Scientist: The target is a RidA family protein from Alphaproteobacteria, possibly just one domain of it, and the binder is an antibody Fv. Numbering runs sequentially along each chain, with HC for heavy and LC for light.

Target: MPDGSQNPISTAIRAGDFGFISGLMPKDDDGQLVTGDITHQTEAVMKRLQATGERAGCRMEDVVKCTVWLTHPEDFAEFNRIYASYFSEPLPARSAVRADLLLPGVRVEIEATCHKPRSRVYPNTHG

Starting binder: VH: EVQLQESGTELVKPGASVKISCKASGYTFTSDLMHWVKQRPEQGLEWIGYIDLEDGYTKYNEKFKVKATLTADQSSSTAYMQLNSLTSEDSAVYFCKRRDQENPGIDYWGQGTTLTVSS VL: DIELTQSPSSLSASLGGKVTITCKASQDVGKVLGWYQHKPGKGPRLLIHYASNLAPGIPSRFRGSGSGRDYSFSISNLEGGDIATYYCLQYLYGSTFGGGTKLEIK

This is the structural model for those sequences.
Amino acid sequence: MPDGSQNPISTAIRAGDFGFISGLMPKDDDGQLVTGDITHQTEAVMKRLQATGERAGCRMEDVVKCTVWLTHPEDFAEFNRIYASYFSEPLPARSAVRADLLLPGVRVEIEATCHKPRSRVYPNTHG
Amino acid sequence: EVQLQESGTELVKPGASVKISCKASGYTFTSDLMHWVKQRPEQGLEWIGYIDLEDGYTKYNEKFKVKATLTADQSSSTAYMQLNSLTSEDSAVYFCKRRDQENPGIDYWGQGTTLTVSS
Amino acid sequence: DIELTQSPSSLSASLGGKVTITCKASQDVGKVLGWYQHKPGKGPRLLIHYASNLAPGIPSRFRGSGSGRDYSFSISNLEGGDIATYYCLQYLYGSTFGGGTKLEIK
Repeated sequence: MPDGSQNPISTAIRAGDFGFISGLMPKDDDGQLVTGDITHQTEAVMKRLQATGERAGCRMEDVVKCTVWLTHPEDFAEFNRIYASYFSEPLPARSAVRADLLLPGVRVEIEATCHKPRSRVYPNTHG
Repeated sequence: EVQLQESGTELVKPGASVKISCKASGYTFTSDLMHWVKQRPEQGLEWIGYIDLEDGYTKYNEKFKVKATLTADQSSSTAYMQLNSLTSEDSAVYFCKRRDQENPGIDYWGQGTTLTVSS
Repeated sequence: DIELTQSPSSLSASLGGKVTITCKASQDVGKVLGWYQHKPGKGPRLLIHYASNLAPGIPSRFRGSGSGRDYSFSISNLEGGDIATYYCLQYLYGSTFGGGTKLEIK
């Protein structure tokens, strides 16, 4: 915010064995929008999902649910190709819908839920 | 006005550790990443990692995961980088930097901390 | 991790001339790539952000272009003050500098 205030949300929050990841727009690590076609935006938003998950102690294989908003239904095939490259079986459950999004030029937004029981420890999760 | 003030020049012995500081001022503290960069004349610029001053989350260049430890003090807006088991390869200038939160064409760099590891 | 391969490692050119430097990323970086000038004894200076946008106060004889994995940077009308080492930087996911290009002007 120009006056230094924050949005009144958490980017990720844990509740028990679950992590809840806020809707993410395609941004670089420093929070600046990545524009361009759906290829560029999907790569950015999926990397951001990975990074945000790491901050909540979750890896991509821990993701169990995604919700995807696309502004242009014709982008779905290319979005889907890139999206799929970030997951292995079993794939997360998913809703994908067409919707207008809050910021001009943004073509995609994604939110996710991860499940990581506290007994599971990943190598090199500290860092 | 945004300013990044680093700690002063260090002369240290091999095997020791050093802790370099970077104090940020002149902006409202939010989800703000402080990056660290190593500069050597023959090897150029290398990104070490970043720390989020808000919550302490870190991300490292793989080459520096063992060598460097990034920490922060939220109350003073100060980031720290500790370098362990120093060798002559660690002699370098170390910069902290951040990007402007609103204008992506602007970034801010500390003045640099020169580290000399004498053999 | 995302790697950047910068070419060439050094250049020599005449005053008033033009040089071109390239940077190839190991992955699509979505134009989230910048170009820096670095002179001894000074901190790095941002010249180009988002592949093609001039940073404030940077003259238009500096230009950047590219998308995806392939990026270019050029300096026209070379001046003595352009003697420096130039680096590309991706900042989409972590950060990575290219290996640098040392520019000399004869």

Where is the site?

Colleague: It spans an acidic target loop carrying Asp28, Asp29, Asp30 and Gln32, and a helical face running from His40 to Arg55. The structures, and every gain, loss or tie we discuss, are computational estimates rather than measurements.

Scientist: In the first step, is binding lower or higher after HC Phe29→Leu?

Colleague: Higher, by prediction, so the edit is kept. Neither side chain at this CDR-H1 position touches the target steadily. Nearby HC Ser31 gains a hydrogen bond to target Asp30, so the benefit may be indirect, through the loop's shape.

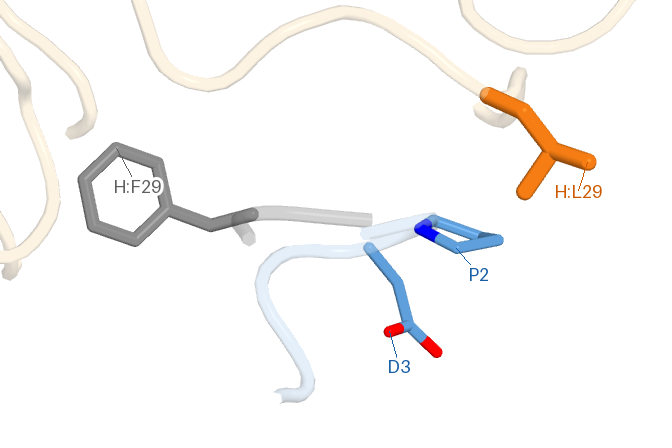
HC Phe29→Leu near target Pro2 and Asp3, with the old binder laid onto the new pose, the old side chain gray, the new one orange and target residues blue. Dashes in these pictures mark polar contacts in a single prediction; a bond that most other predictions lack is treated as absent in the text.

Scientist: What would you anticipate from LC Asp28→Gly/Leu92→Arg?

Colleague: A steep predicted decline, with no reliable pose. LC Asp28 sits against the like-charged target Glu43, and LC Leu92 rests on target Ala44 and Lys47. Arginine might crowd that spot and repel the lysine, while glycine might loosen CDR-L1, but their effects can't be separated.

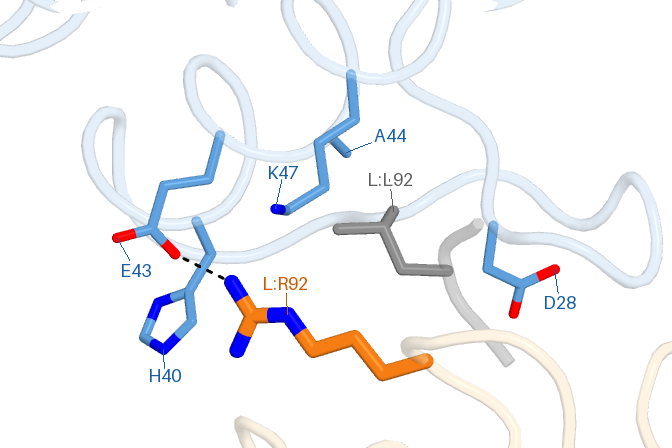
LC Leu92→Arg with target Asp28, His40, Glu43, Ala44 and Lys47.

Scientist: Is HC Glu102→His enhancing, neutral or detrimental?

Colleague: Neutral in the model, and not adopted. This CDR-H3 glutamate only grazes target Gln32, and histidine finds no lasting contact. The HC Ser31 bond to target Asp30 disappears at no evident cost.

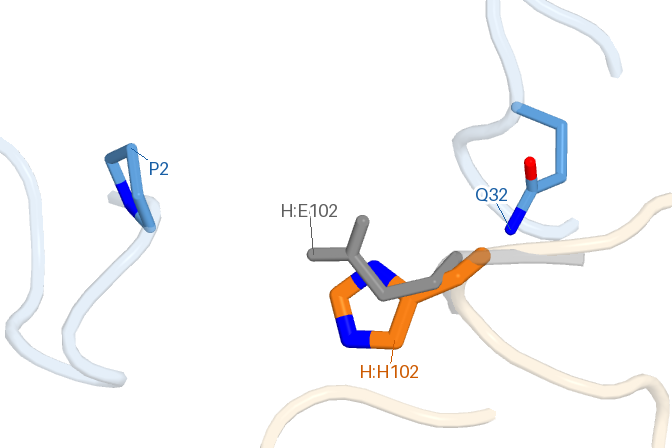
HC Glu102→His with target Pro2 and Gln32.

Scientist: Could HC Thr30→Ala give a tighter hold?

Colleague: No, the predicted hold stays similar, and threonine remains. Neither residue engages the target from this part of CDR-H1, so there is presumably little to gain or lose.

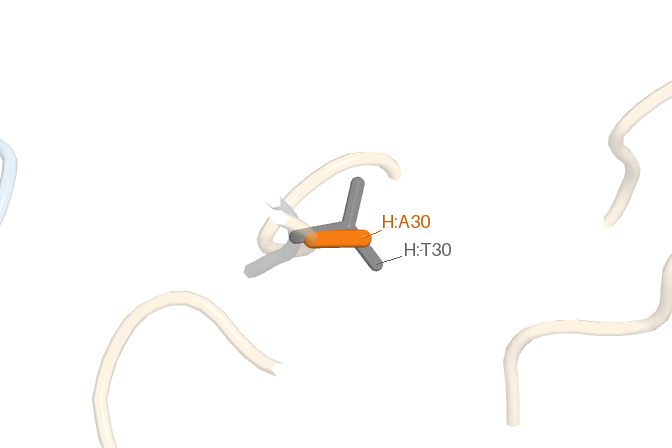
HC Thr30→Ala, with the old binder laid onto the new pose and no target residue near enough to draw.

Scientist: Would HC Leu33→Asn/Leu33→Val, the latter in the LC, outcompete the best design so far?

Colleague: Plausibly not; they look evenly matched in the model, so both leucines stay. HC Leu33 lies against target Asp29 and Asp30, whereas asparagine hydrogen-bonds to the backbone of the former and to the latter, perhaps a fair exchange. LC position 33 stays clear of the target. Elsewhere, LC Tyr91 gains packing on target Asp28, and HC Ser31 loses its bond.

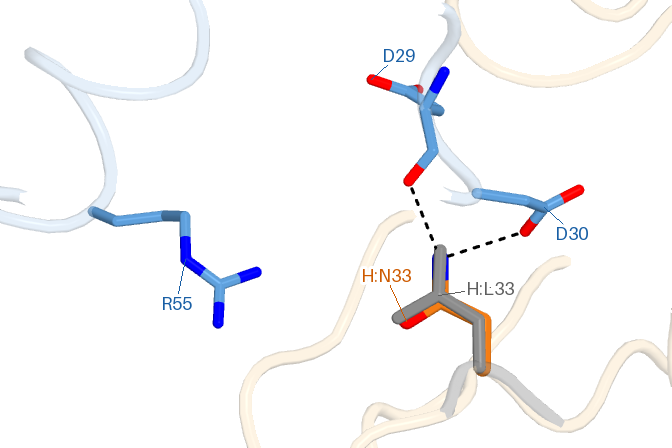
HC Leu33→Asn with target Asp29, Asp30 and Arg55.

Scientist: How would HC Tyr50→Trp change engagement?

Colleague: It leaves predicted engagement unchanged, and tyrosine stays. Both rings lean on target Asp29 from CDR-H2. Tryptophan adds a hydrogen bond to it, without apparent benefit.

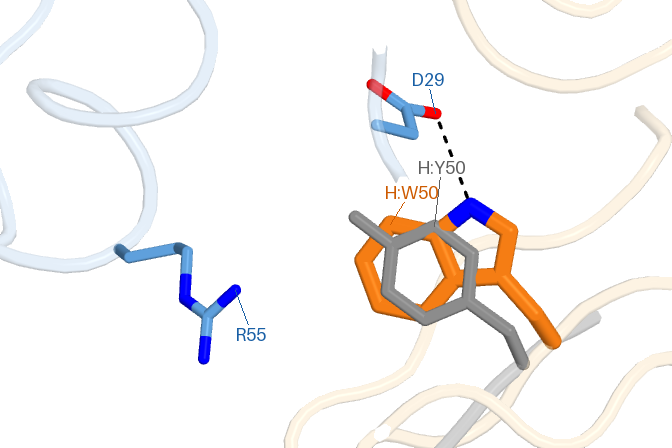
HC Tyr50→Trp with target Asp29 and Arg55.

Scientist: Is binding lower or higher after LC Asp28→His?

Colleague: It is predicted to be higher, and this becomes the best design so far. Aspartate holds a negative charge beside target Glu43. Histidine keeps the packing without that charge, so relief of repulsion is the likely explanation.

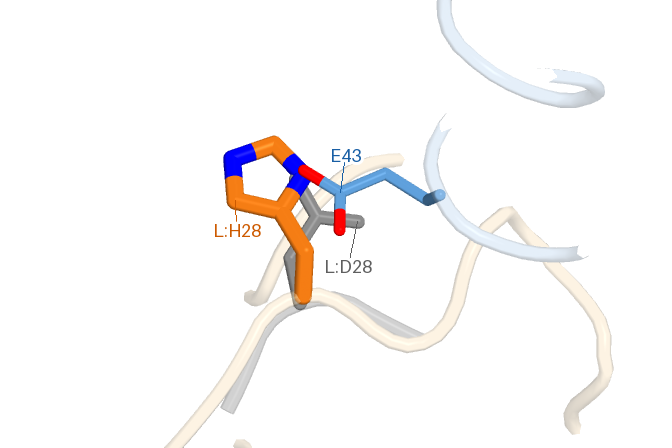
LC Asp28→His with target Glu43.

Scientist: What do you expect from LC Gln27→Asp next door?

Colleague: Essentially no computed change, so glutamine stays. Its hydrogen bond to target Lys47 becomes a salt bridge. New hydrogen bonds also join LC His28 and the LC Gly30 backbone to target Glu43, and LC Tyr93 to target Gln50. The cost of stripping water from these polar groups may cancel the gain.

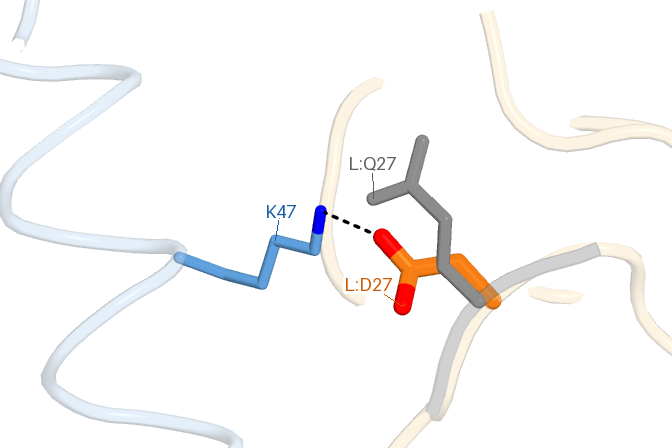
LC Gln27→Asp with target Lys47.

Scientist: How would you classify HC Gln101→Leu together with LC Gly30→Thr?

Colleague: Enhancing, by prediction, and both are carried forward. In CDR-H3, a backbone hydrogen bond to target Gln32 gives way to leucine packing on target Asp30. In CDR-L1, glycine only skims target Val34 and His40, while threonine settles against His40 and Glu43. LC Leu92 also gains a backbone-to-backbone bond with target Asp29 and LC Gln27 packs on target Lys47, though HC Asp100 loses its backbone bond to target Gln32. A closer fit may explain the gain, but neither edit can take sole credit.

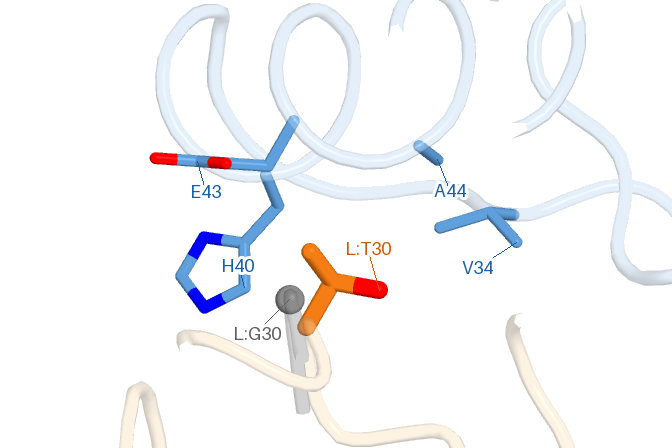
LC Gly30→Thr with target Val34, His40, Glu43 and Ala44.

Scientist: Could LC Tyr91→Phe tighten the hold?

Colleague: No, the modelled hold is similar, and tyrosine stays. Either CDR-L3 ring merely brushes target Asp28 and Asp29, so the hydroxyl seems dispensable. LC His28 gains contact with target His40, while HC Leu33, His35 and Tyr50 lose contacts with the acidic loop.

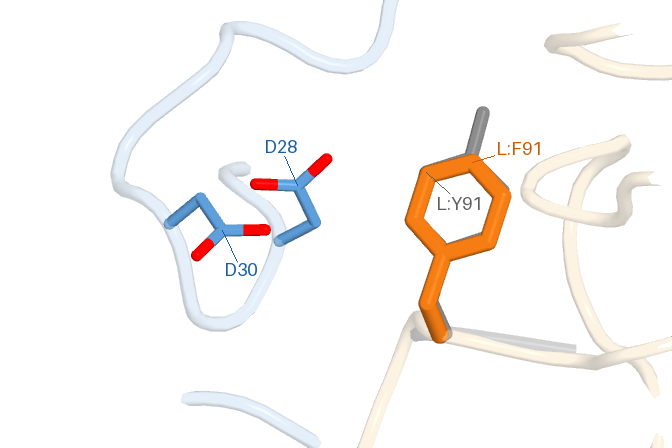
LC Tyr91→Phe with target Asp28 and Asp30.

Scientist: Would HC Tyr57→Phe with LC Leu92→Asp outcompete the best design so far?

Colleague: No, it is predicted to lose heavily, and no trustworthy pose emerges. HC Tyr57 rests on target Arg55. LC Leu92 fits among target Asp28, Ala44 and Lys47, with its backbone bonded to Asp29. Burying a carboxylate beside that acidic loop is a plausible cause, although the phenylalanine may contribute.

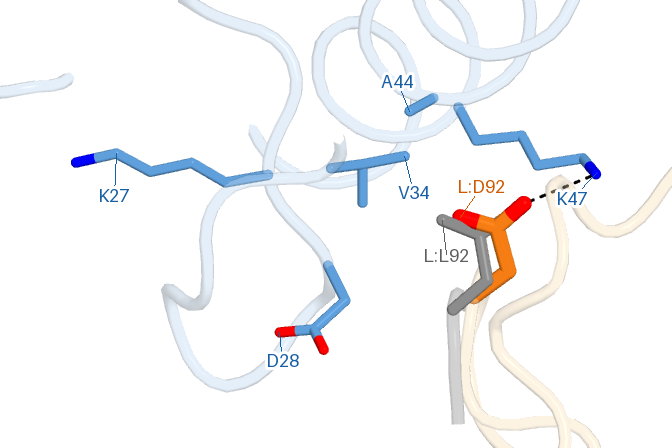
LC Leu92→Asp with target Lys27, Asp28, Val34, Ala44 and Lys47.

Scientist: How would LC Tyr93→Phe change engagement?

Colleague: It weakens predicted engagement, so it is dropped. Tyrosine lies along target Lys47, Gln50, Ala51 and Glu54, hydrogen-bonding to Gln50 and Glu54. Phenylalanine keeps only the packing on Lys47 and Ala51. HC His35 also loses its bond to target Asp30, while HC Tyr50 and Leu101 gain loop contacts. The missing hydroxyl may matter, at least on this ring.

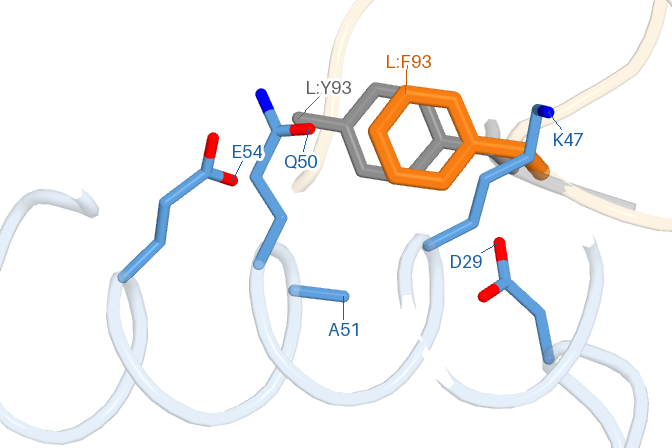
LC Tyr93→Phe with target Asp29, Lys47, Gln50, Ala51 and Glu54.

Scientist: Is binding lower or higher after HC Leu33→Glu?

Colleague: Far lower in the prediction, with no dependable pose, so leucine stays. It packs against target Asp29 and Asp30, which would probably repel a glutamate.

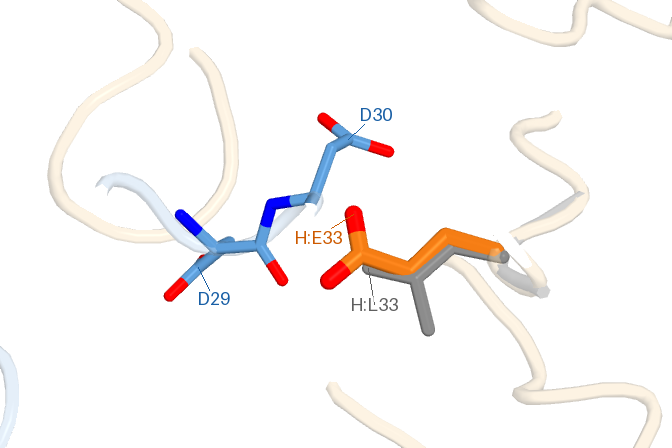
HC Leu33→Glu with target Asp29 and Asp30, the variant laid onto the earlier design's pose.

Scientist: What would you anticipate from HC Tyr57→Trp with LC Tyr93→Thr?

Colleague: Essentially no predicted change, and neither is adopted. Tryptophan still lies on target Arg55, but threonine gives up tyrosine's packing and hydrogen bonds along the helix, only grazing target Asp29, Lys47 and Ala51. Other contacts shuffle: the LC His28 backbone bonds to target Lys47, and HC Asp52 loses its salt bridge to target Arg55. Tryptophan might compensate, but the contacts don't explain the tie. Tyrosine at LC 93 is apparently not indispensable.

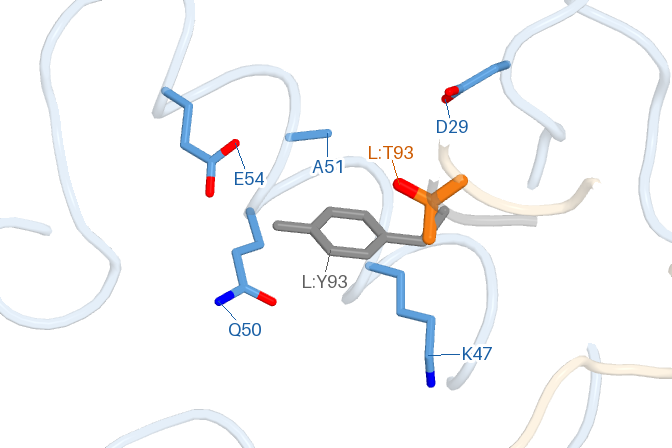
LC Tyr93→Thr with target Asp29, Lys47, Gln50, Ala51 and Glu54.

Scientist: Is HC Leu33→Ala enhancing, neutral or detrimental?

Colleague: Strongly detrimental in the model, so it is discarded. Where leucine covers target Asp29 and Asp30, alanine scarcely reaches Asp30. HC Leu101 and LC Leu92 lose contacts with that loop too. Given the earlier tie with asparagine, this position seems to need enough bulk to reach the loop, without a negative charge.

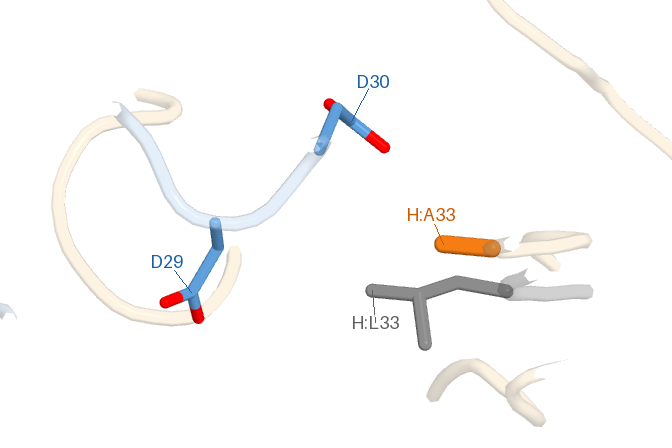
HC Leu33→Ala with target Asp29 and Asp30.

Scientist: Which design is best overall?

Colleague: The one with HC Phe29→Leu/Gln101→Leu and LC Asp28→His/Gly30→Thr. It is predicted to bind far better than the start, with a confidently modelled interface.

Final binder: VH: EVQLQESGTELVKPGASVKISCKASGYTLTSDLMHWVKQRPEQGLEWIGYIDLEDGYTKYNEKFKVKATLTADQSSSTAYMQLNSLTSEDSAVYFCKRRDLENPGIDYWGQGTTLTVSS VL: DIELTQSPSSLSASLGGKVTITCKASQHVTKVLGWYQHKPGKGPRLLIHYASNLAPGIPSRFRGSGSGRDYSFSISNLEGGDIATYYCLQYLYGSTFGGGTKLEIK

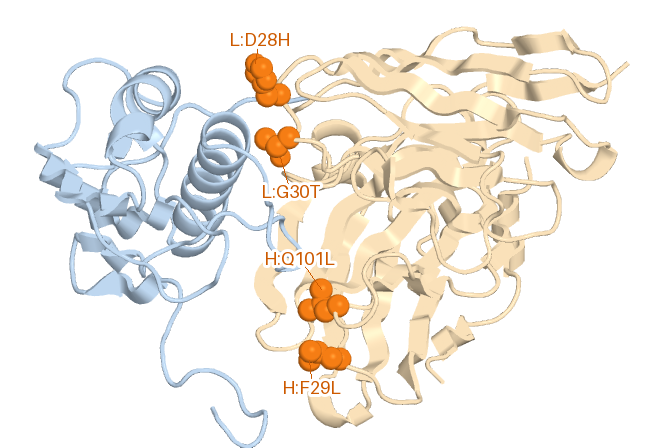
The whole final complex, with the target pale blue, the binder pale orange and side chains that differ from the start as orange spheres.

Scientist: So what does this target want from a binder?

Colleague: The predictions favor a snugly enclosed acidic loop. HC Arg99 forms salt bridges with target Asp28 and Asp30, HC Ser31 and His35 hydrogen-bond to Asp30, and HC Leu33, Tyr50 and Leu101 supply packing. HC 33 suits a medium-sized, uncharged side chain, and HC 50 accepts tyrosine or tryptophan. Behind them, HC 29 prefers leucine to phenylalanine.

Along the helix, the predictions favor histidine over aspartate at LC 28 beside target Glu43, with LC Thr30 packing nearby, a polar partner at LC 27 for target Lys47, leucine at LC 92 and tyrosine over phenylalanine at LC 93. HC Asp52, Asp55 and an aromatic ring at HC 57 meet target Arg55, while HC Lys59 pairs with target Glu54.

Avoid glutamate or alanine at HC 33, and be wary of either charge at LC 92, though those edits appear only in pairs. Extra hydrogen bonds or salt bridges do not by themselves promise a predicted gain.